Target: Venom protein family 3 protein 2, from Lethocerus distinctifemur

Target sequence: MKYLVTILLLALAAQYSHQADCDAKGSHDSVWGTRHPTDKVIYEKRVKLDYKILRKQSVDVYFPPKGSFNDYVISRIEAYDQQSDGTGGCAFISNGGVGQTAVTFHLKTQRGEGLDFLIKIYAQK

Starting binder sequence: DGDPPPPGPYRALSMLQLFIVIILLKMILKQVKNKKLRKILKKTIKQIKKYIKIRKRNFKKNKPPSFKQMIKTKKNIKKAVKMLLKDL

This is the structural model for those sequences.
């Protein structure tokens, strides 16, 4: 059969593979800090990048956003990966965070995928 | 808000993998004569295209992934490969 090689390529292409950059087991949720009874959500943002077929992508997210300020001390940060099918990205803090008044997130996609994170920031004065 | 995730480790095919699989299935379909096998290949391509649409829609609408459609797509591809190998 002329198409044996094509069938073998199909089988390989359909095979699930492990990702090197972050854990590919379902959701890539990240949590920093702890809840306190008096803390409140001071920031909530959904961050989305559409997929790019051959590329890894990254985006930086700044809190407080440009042109804003925040004087509350951050007590807890949550980044919930909405792509729970194993295609989600990874969230990192590159600056600031819990115990500070600012935080910078570095969000990375897997190659050929997008990302969709729900970010929540908690604080108390 | 969506289908519950299935137990154990699993992963959806990437968008790249889905497009490659469609291309390979179309190439095979040009060569296959068996009427039953051609029907299975066409059904599999149709299911992959449906899954891509649902995946894009759910992303746009902030809805969870459809694990039902993910599993159905993987099963259809697996069946197609199995049936093609038997036809050799």
């Amino acid at each position: 059969m002329k198409y044996l090689v094509t069938i073998l390529l199909l089988a390989l292409a359909a095979q699930y593979s492990h990702q090197a950059d972050c854990d590919a087991k379902g959701s890539h949720d990240s949590v920093w800090g702890t809840r306190h009874p008096t803390d409140k959500v001071i920031y909530e943002k959904r961050v989305k990048l559409d997929y790019k077929i051959l590329r890894k992508q990254s985006v930086d997210v700044y809190f407080p956003p440009k042109g804003s300020f925040n004087d509350y001390v951050i007590s807890r940060i949550e980044a919930y990966d909405q792509q729970s099918d194993g295609t989600g990205g990874c969230a990192f803090i590159s600056n600031g965070g819990v115990g500070q008044t600012a935080v910078t997130f570095h969000l990375k996609t897997q190659r050929g995928e997008g990302l969709d994170f729900l970010i929540k920031i908690y604080a108390q004065k | 808000d969506g289908d519950p995730p299935p137990p154990g480790p699993y992963r959806a095919l990437s968008m790249l993998q889905l497009f490659i699989v469609i291309i390979l299935l179309k190439m095979i379909l040009k060569q296959v004569k068996n009427k039953k096998l051609r029907k299975i290949l066409k059904k599999t391509i149709k299911q992959i295209k449906k899954y891509i649409k649902i995946r894009k829609r759910n992303f746009k609408k902030n809805k969870p992934p459809s694990f039902k459609q993910m599993i159905k797509t993987k099963k259809n591809i697996k069946k197609a490969v199995k049936m093609l190998l038997k036809d050799l």

All structures and binding outcomes described here were predicted by computer rather than measured.

## Design 1

The starting binder received p.Phe59Trp, p.Leu84Trp and p.Leu85Phe. Phe59, in its second helix, had rested on target residues Lys48, Leu49 and Asp50, with a backbone hydrogen bond to Lys48. Leu84 and Leu85, in the third helix, had both contacted target Ile7.

This form was predicted to perform worse, so the starting binder remained the working design. The complex could not be placed reliably, and none of the three enlargements could be singled out.

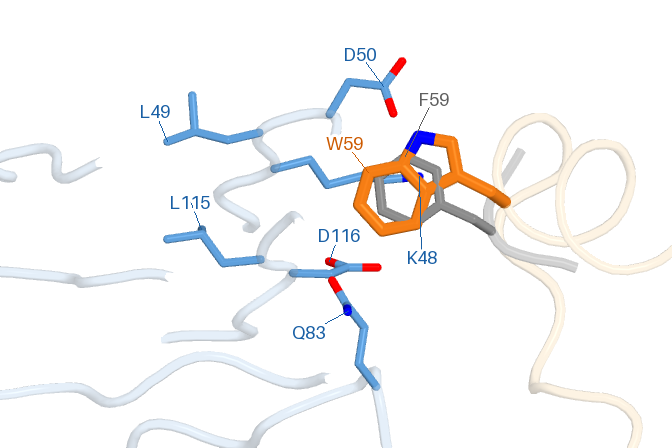
Close-up of p.Phe59Trp near target Lys48, Leu49, Asp50 and Gln83, with the old side chain gray, the new one orange and target residues blue. Each close-up shows one of several predicted models, with close polar atoms joined by dashes; only those that persist from model to model count as bonds in the text.

## Design 2

The change p.Met15Trp enlarged a residue in the binder's first helix that had leaned on target Tyr51.

Predicted binding fell sharply, and the change was dropped. No dependable pose emerged; the rigid indole may have been hard to accommodate in the starting binder's arrangement.

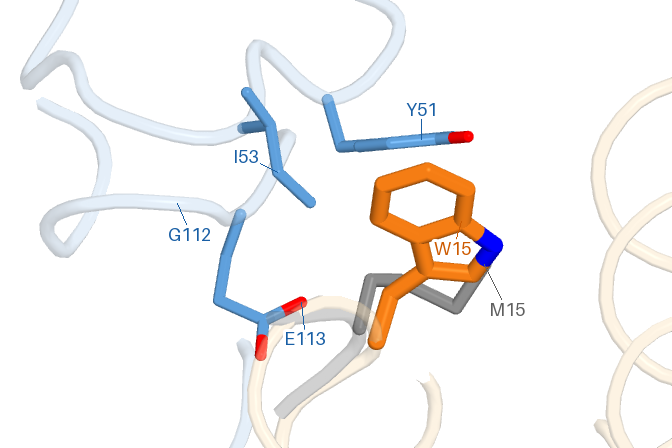
The p.Met15Trp variant overlaid on the earlier pose, near target Tyr51, Ile53 and Glu113.

## Design 3

Binder Leu25, in the first helix, had contacted Leu10 of the target's N-terminal helix. It underwent p.Leu25His.

The change decreased the binder's predicted affinity and was not kept. The pose was uncertain, but a polar imidazole was probably a poor partner for a leucine.

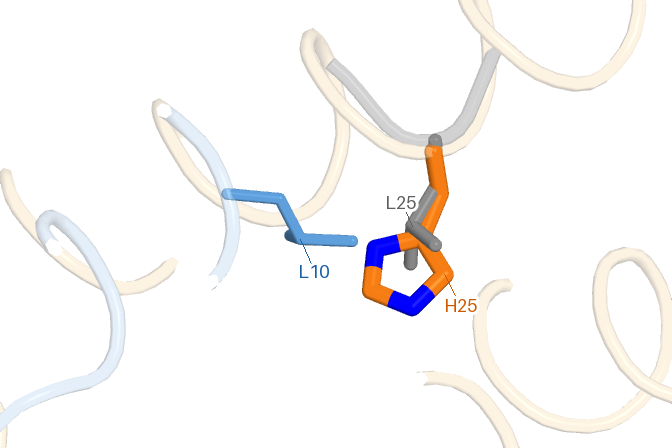
The p.Leu25His variant overlaid on the earlier pose, beside target Leu10.

## Design 4

This design combined p.Leu13Tyr, p.Phe59Trp and p.Leu84Trp. Binder Leu13, in the loop before the first helix, had touched target Ala14. Binder Phe59 had lain on target Lys48 through Asp50, and Leu84 on target Ile7.

The variant's modelled grip was tighter, and it became the working design with all three changes.

Binder Tyr13 lay against target Ala13 and Gln15 and hydrogen-bonded to the Ala13 backbone. Trp59 kept the phenylalanine's contacts and added packing and a hydrogen bond with target Gln83. Trp84 met target Lys2 and hydrogen-bonded to Thr6. The pose also shifted: binder Gln17, Ile20 and Val21 settled against target Leu12, while Gln17 lost its bond to target Ala13, Val21 left target Leu10 and Leu24 left target Thr6.

Each new side chain offered both an aromatic face and a hydrogen-bond donor, which plausibly suited these partly polar sites. No single change could be credited. Both tryptophans had appeared in design 1, so the presence of Tyr13, the retention of Leu85, or both evidently mattered.

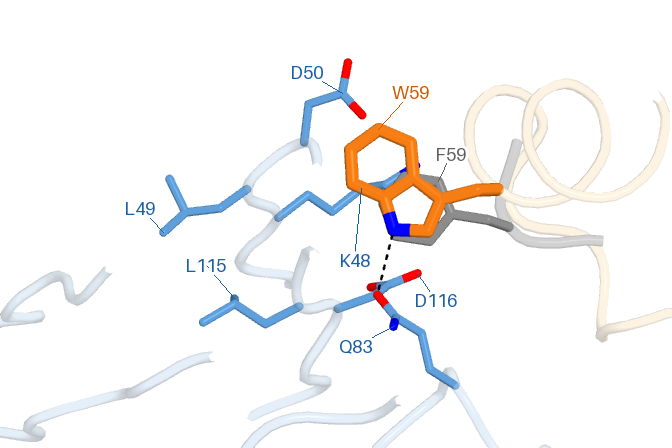
Close-up of p.Phe59Trp with target Lys48, Leu49, Asp50 and Gln83.

## Design 5

The changes were p.Tyr13Phe, p.Tyr51Phe and p.Met70Glu. Binder Tyr13 had contacted target Gln15 and bonded to the Ala13 backbone. The binder's own Tyr51 (second helix) and Met70 (third helix) had only grazed target Asp85.

The prediction suggested far less avid binding, and the working design stood. No trustworthy pose was found. Losing the Tyr13 hydroxyl or bringing a negative charge near target Asp85 could each have contributed.

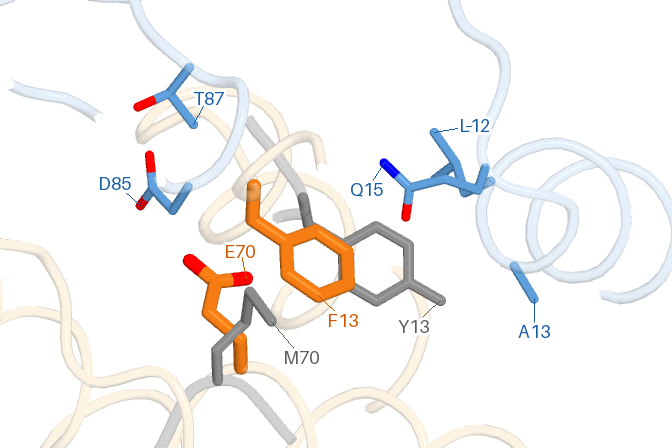
Overlay of p.Tyr13Phe and p.Met70Glu on the earlier pose, near target Ala13, Gln15 and Asp85.

## Design 6

The change p.Phe67Tyr added a hydroxyl to a ring in the binder's third helix that had sat against target loop residues Ser84 and Asp85.

Compared with the working design, the variant ranked far lower for predicted binding and was discarded. Its placement was unreliable. The hydroxyl may have lacked room or a hydrogen-bond partner, despite the polar neighbors.

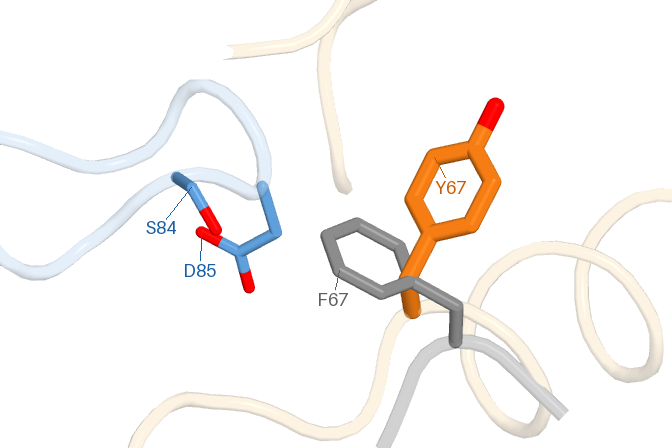
Close-up of p.Phe67Tyr with target Ser84 and Asp85.

## Design 7

Here p.Ser14Asn, p.Tyr51Phe and p.Leu88Glu were made together. Binder Ser14 and Tyr51 had just brushed target Glu113 and Asp85, respectively, while the C-terminal Leu88 had rested on target Thr6.

This form was predicted to perform much worse and was set aside, with no clear pose. Charging the terminal leucine's position may have spoiled a nonpolar contact, though p.Tyr51Phe, shared with design 5, was also a suspect.

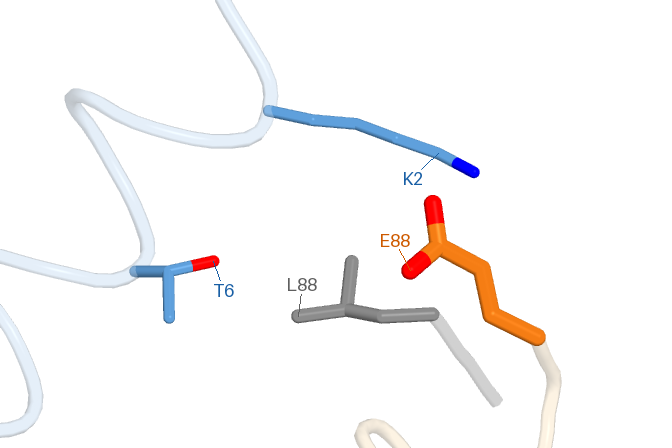
The p.Leu88Glu change overlaid on the earlier pose, near target Lys2 and Thr6.

## Design 8

Binder Trp84, which had contacted target Lys2 and hydrogen-bonded to Thr6, was altered by p.Trp84His.

Computed binding dropped steeply, so tryptophan stayed. The complex was poorly defined. Histidine can also donate a hydrogen bond, which suggested that the indole's reach or broad surface mattered here.

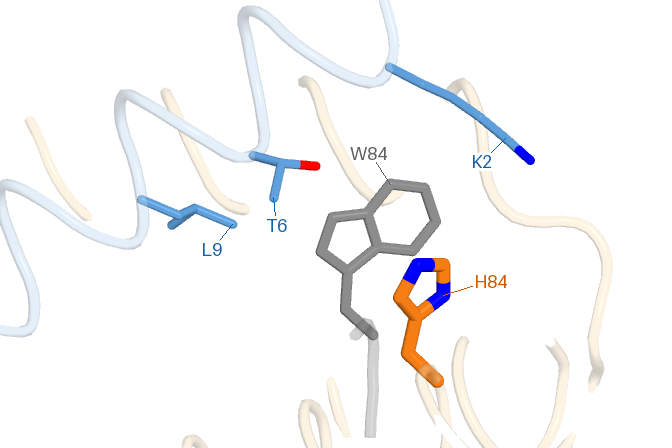
The p.Trp84His variant overlaid on the earlier pose, near target Lys2, Thr6 and Leu9.

## Design 9

The change p.Asn62Gly removed a side chain from the loop after the binder's second helix. Asn62 had touched Arg46 and hydrogen-bonded to Lys48 on a target strand.

The change greatly decreased predicted affinity and was rejected. No firm pose resulted; glycine probably gave up those contacts and loosened the loop.

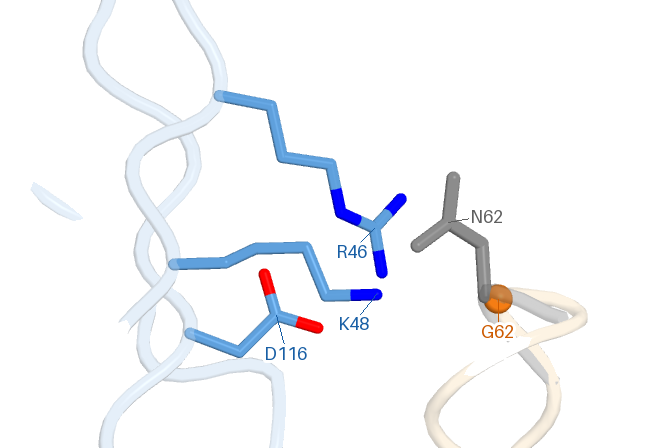
The p.Asn62Gly variant overlaid on the earlier pose, near target Arg46, Lys48 and Asp116.

## Design 10

With p.Met15Glu, an acid replaced the binder methionine that had lain against target Tyr51.

The modelled grip was far looser, and the working design was unchanged. The pose was unresolved. A carboxylate would be expected to cover the tyrosine ring poorly and might have repelled nearby target Glu113.

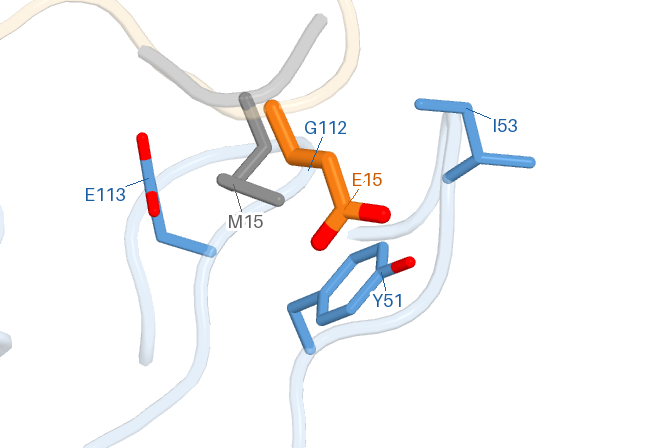
The p.Met15Glu variant overlaid on the earlier pose, near target Tyr51, Ile53 and Glu113.

## Design 11

The change p.Met15Trp was made on the binder from design 4, in which Met15 still contacted target Tyr51.

The prediction pointed to more avid binding, and this became the working design.

Trp15 stayed against target Tyr51 and made hydrogen bonds to target Glu113, including one through the backbone. Binder Gln17 exchanged its packing on target Leu12 for a hydrogen bond to that residue's backbone. The same change had fared very badly in design 2, so its benefit depended on the changes from design 4, perhaps because the shifted pose accommodated the indole.

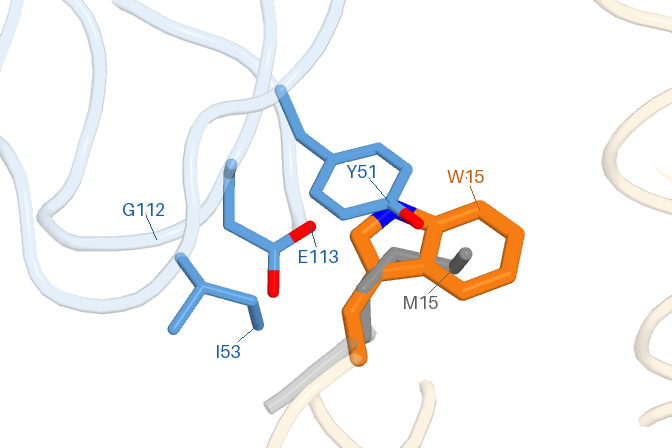
Close-up of p.Met15Trp with target Tyr51, Ile53, Gly112 and Glu113.

## Design 12

Binder Ala12, in the N-terminal loop, had sat against target Asp85 and shared a backbone-to-backbone hydrogen bond with it. The change was p.Ala12Leu.

The variant ranked far below the working design for predicted binding and was dropped. It could not be positioned with confidence. Such a bond needs the chains close together, and leucine may have wedged them apart.

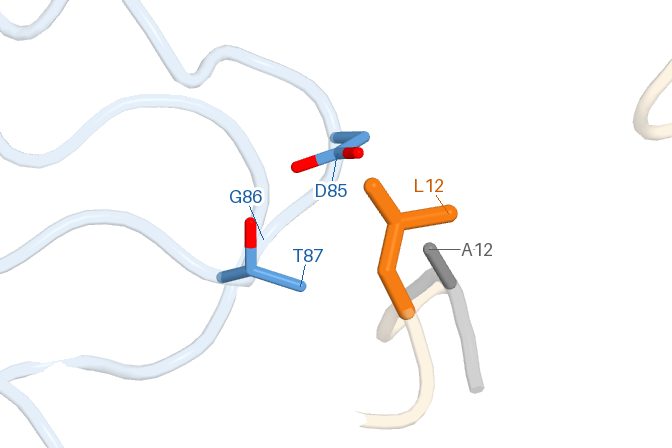
The p.Ala12Leu variant overlaid on the earlier pose, near target Asp85, Gly86 and Thr87.

## Design 13

This design carried p.Arg11Gln, p.Tyr13Glu and p.Leu24Glu. Binder Arg11 had touched target Ser17, hydrogen-bonded to Gln110 and the Gly86 backbone, and formed a salt bridge with Glu113. Tyr13 had engaged target Ala13 and Gln15, and Leu24 had nestled among target Val5, Leu8 and Leu9.

This form was predicted to perform far worse and was not adopted. No reliable pose was obtained. Losing the salt bridge, removing the ring or putting a charge on the hydrophobic helix could each have been responsible.

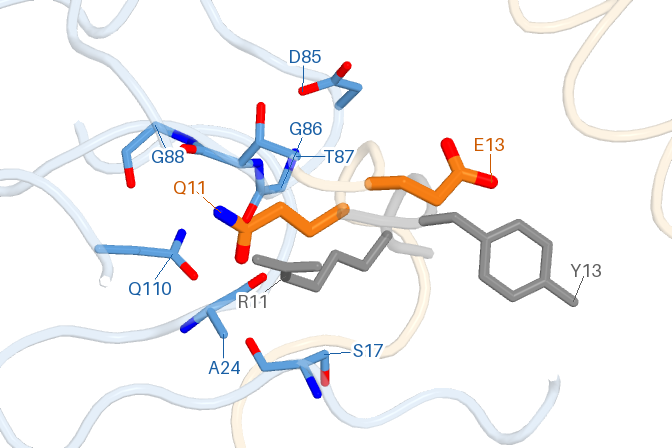
Overlay of p.Arg11Gln and p.Tyr13Glu on the earlier pose, near target Ser17, Asp85, Gly86 and Gln110.

## Design 14

The changes were p.Leu25Ile, p.Pro65Gly and p.Phe67Tyr. Binder Leu25 had contacted target Leu9, the loop residue Pro65 had contacted target Asp85, and Phe67 had covered target Ser84 and Asp85.

Predicted binding declined sharply, with no settled pose, and none was kept. Since p.Phe67Tyr alone had done similar damage in design 6, little could be inferred about the other two.

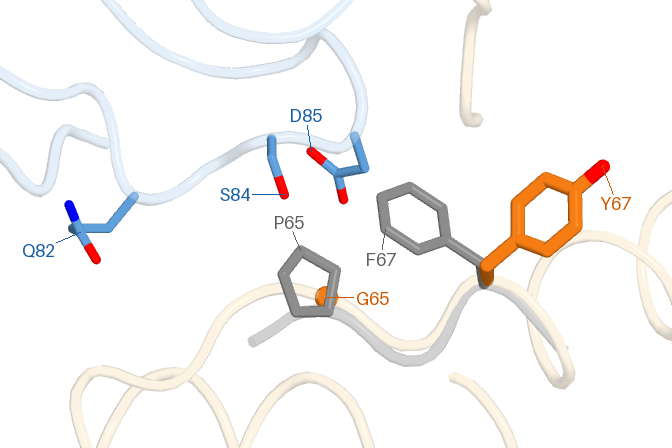
Overlay of p.Pro65Gly and p.Phe67Tyr on the earlier pose, near target Gln82, Ser84 and Asp85.

## Design 15

The change p.Leu88Ala shortened the binder's last residue, which had lain against target Lys2 and Thr6.

It greatly reduced predicted affinity, so leucine was retained. The pose was doubtful, but alanine presumably offered too little nonpolar surface at this end of the target helix.

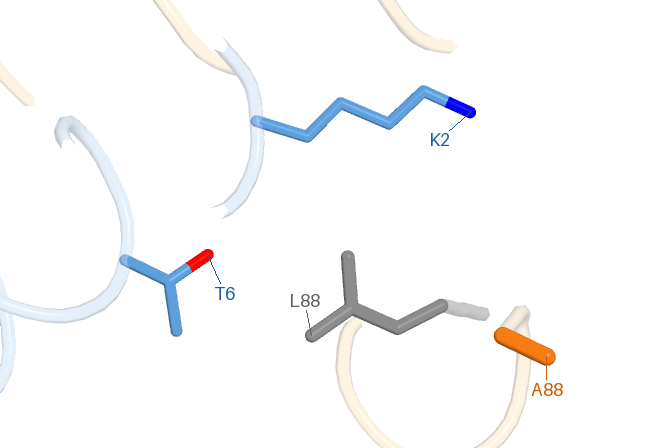
The p.Leu88Ala variant overlaid on the earlier pose, near target Lys2 and Thr6.

## Design 16

Lys56, in the binder's second helix, had made only glancing contact with target Tyr51. It underwent p.Lys56Arg.

The variant's modelled grip was tighter, and it became the working design. Arg56 formed a salt bridge with target Asp50 and lay against target Tyr51. With the charge unchanged, the gain probably came from the longer reach and flat guanidinium group, which could serve both an acid and a ring.

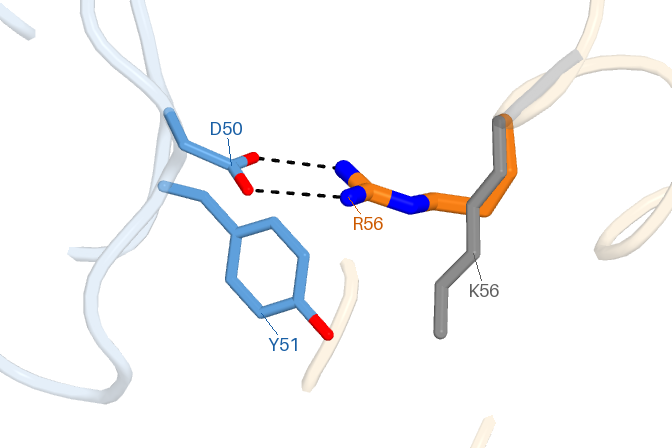
Close-up of p.Lys56Arg with target Asp50 and Tyr51.

## Design 17

This design combined p.Tyr10Trp, p.Tyr13Ser and p.Trp15Val. Binder Tyr10 had contacted target Gly26 and Asp85 and hydrogen-bonded to the Ser84 backbone. Tyr13 had engaged target Ala13 and Gln15, and Trp15 had rested on target Tyr51.

The prediction indicated much less avid binding, and the changes were discarded. No credible pose emerged. Two aromatic contacts were cut back and a third was reshaped, so the cause could not be isolated.

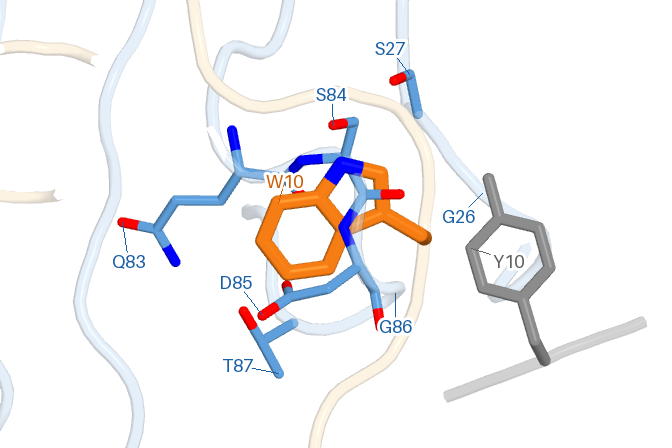
The p.Tyr10Trp change overlaid on the earlier pose, near target Gly26, Ser84 and Asp85.

## Final design

Design 16 was the best overall, carrying p.Leu13Tyr, p.Met15Trp, p.Lys56Arg, p.Phe59Trp and p.Leu84Trp. It was predicted to bind far better than the starting binder, with a confidently modelled interface. Its Trp15 still contacted target Tyr51, although the hydrogen bonds to Glu113 seen in design 11 were absent.

Final sequence: DGDPPPPGPYRAYSWLQLFIVIILLKMILKQVKNKKLRKILKKTIKQIKKYIKIRRRNWKKNKPPSFKQMIKTKKNIKKAVKMWLKDL

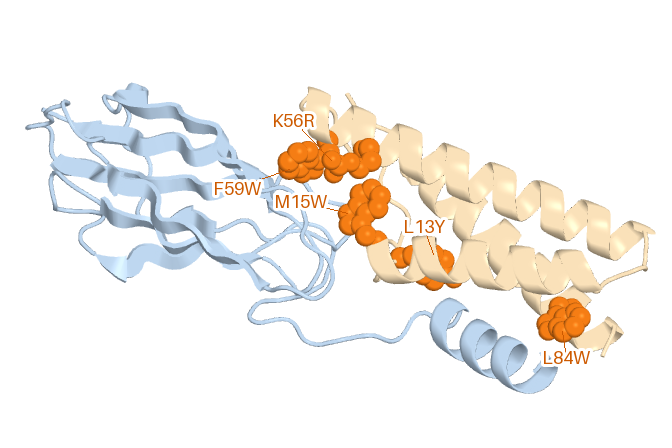
The whole final complex, with the target pale blue, the binder pale orange and side chains that differ from the start shown as orange spheres.

## What the predictions favored

Along the target's N-terminal helix, the predictions favored nonpolar side chains at binder positions 20, 21, 24, 25, 28, 81 and 85, covering target Val5, Leu8, Leu9, Leu10 and Leu12. Binder Trp84 and Leu88 supplied bulk near target Lys2 and Thr6, and Tyr13 bonded to the target backbone at the helix's other end.

Around target Arg46 through Leu54, they favored binder Trp15, Leu16 and Phe19 on the hydrophobic loop residues, Arg56 opposite Asp50, and Trp59 and Asn62 hydrogen-bonding to Lys48. Binder Arg11 and Arg55 provided positive charge for target Glu113. The target's Ser84 to Gly86 loop was held by backbone hydrogen bonds from binder Tyr10, Arg11 and a small Ala12, with Pro65 and Phe67 alongside.

The predictions argued against acid at binder position 15, histidine at 25 or 84, extra bulk at 12, a hydroxyl on Phe67, and trimming Asn62 or Leu88. Tryptophans at 15, 59 and 84 were favored only in the right company, so a change that fared badly on one background could be worth retesting on another.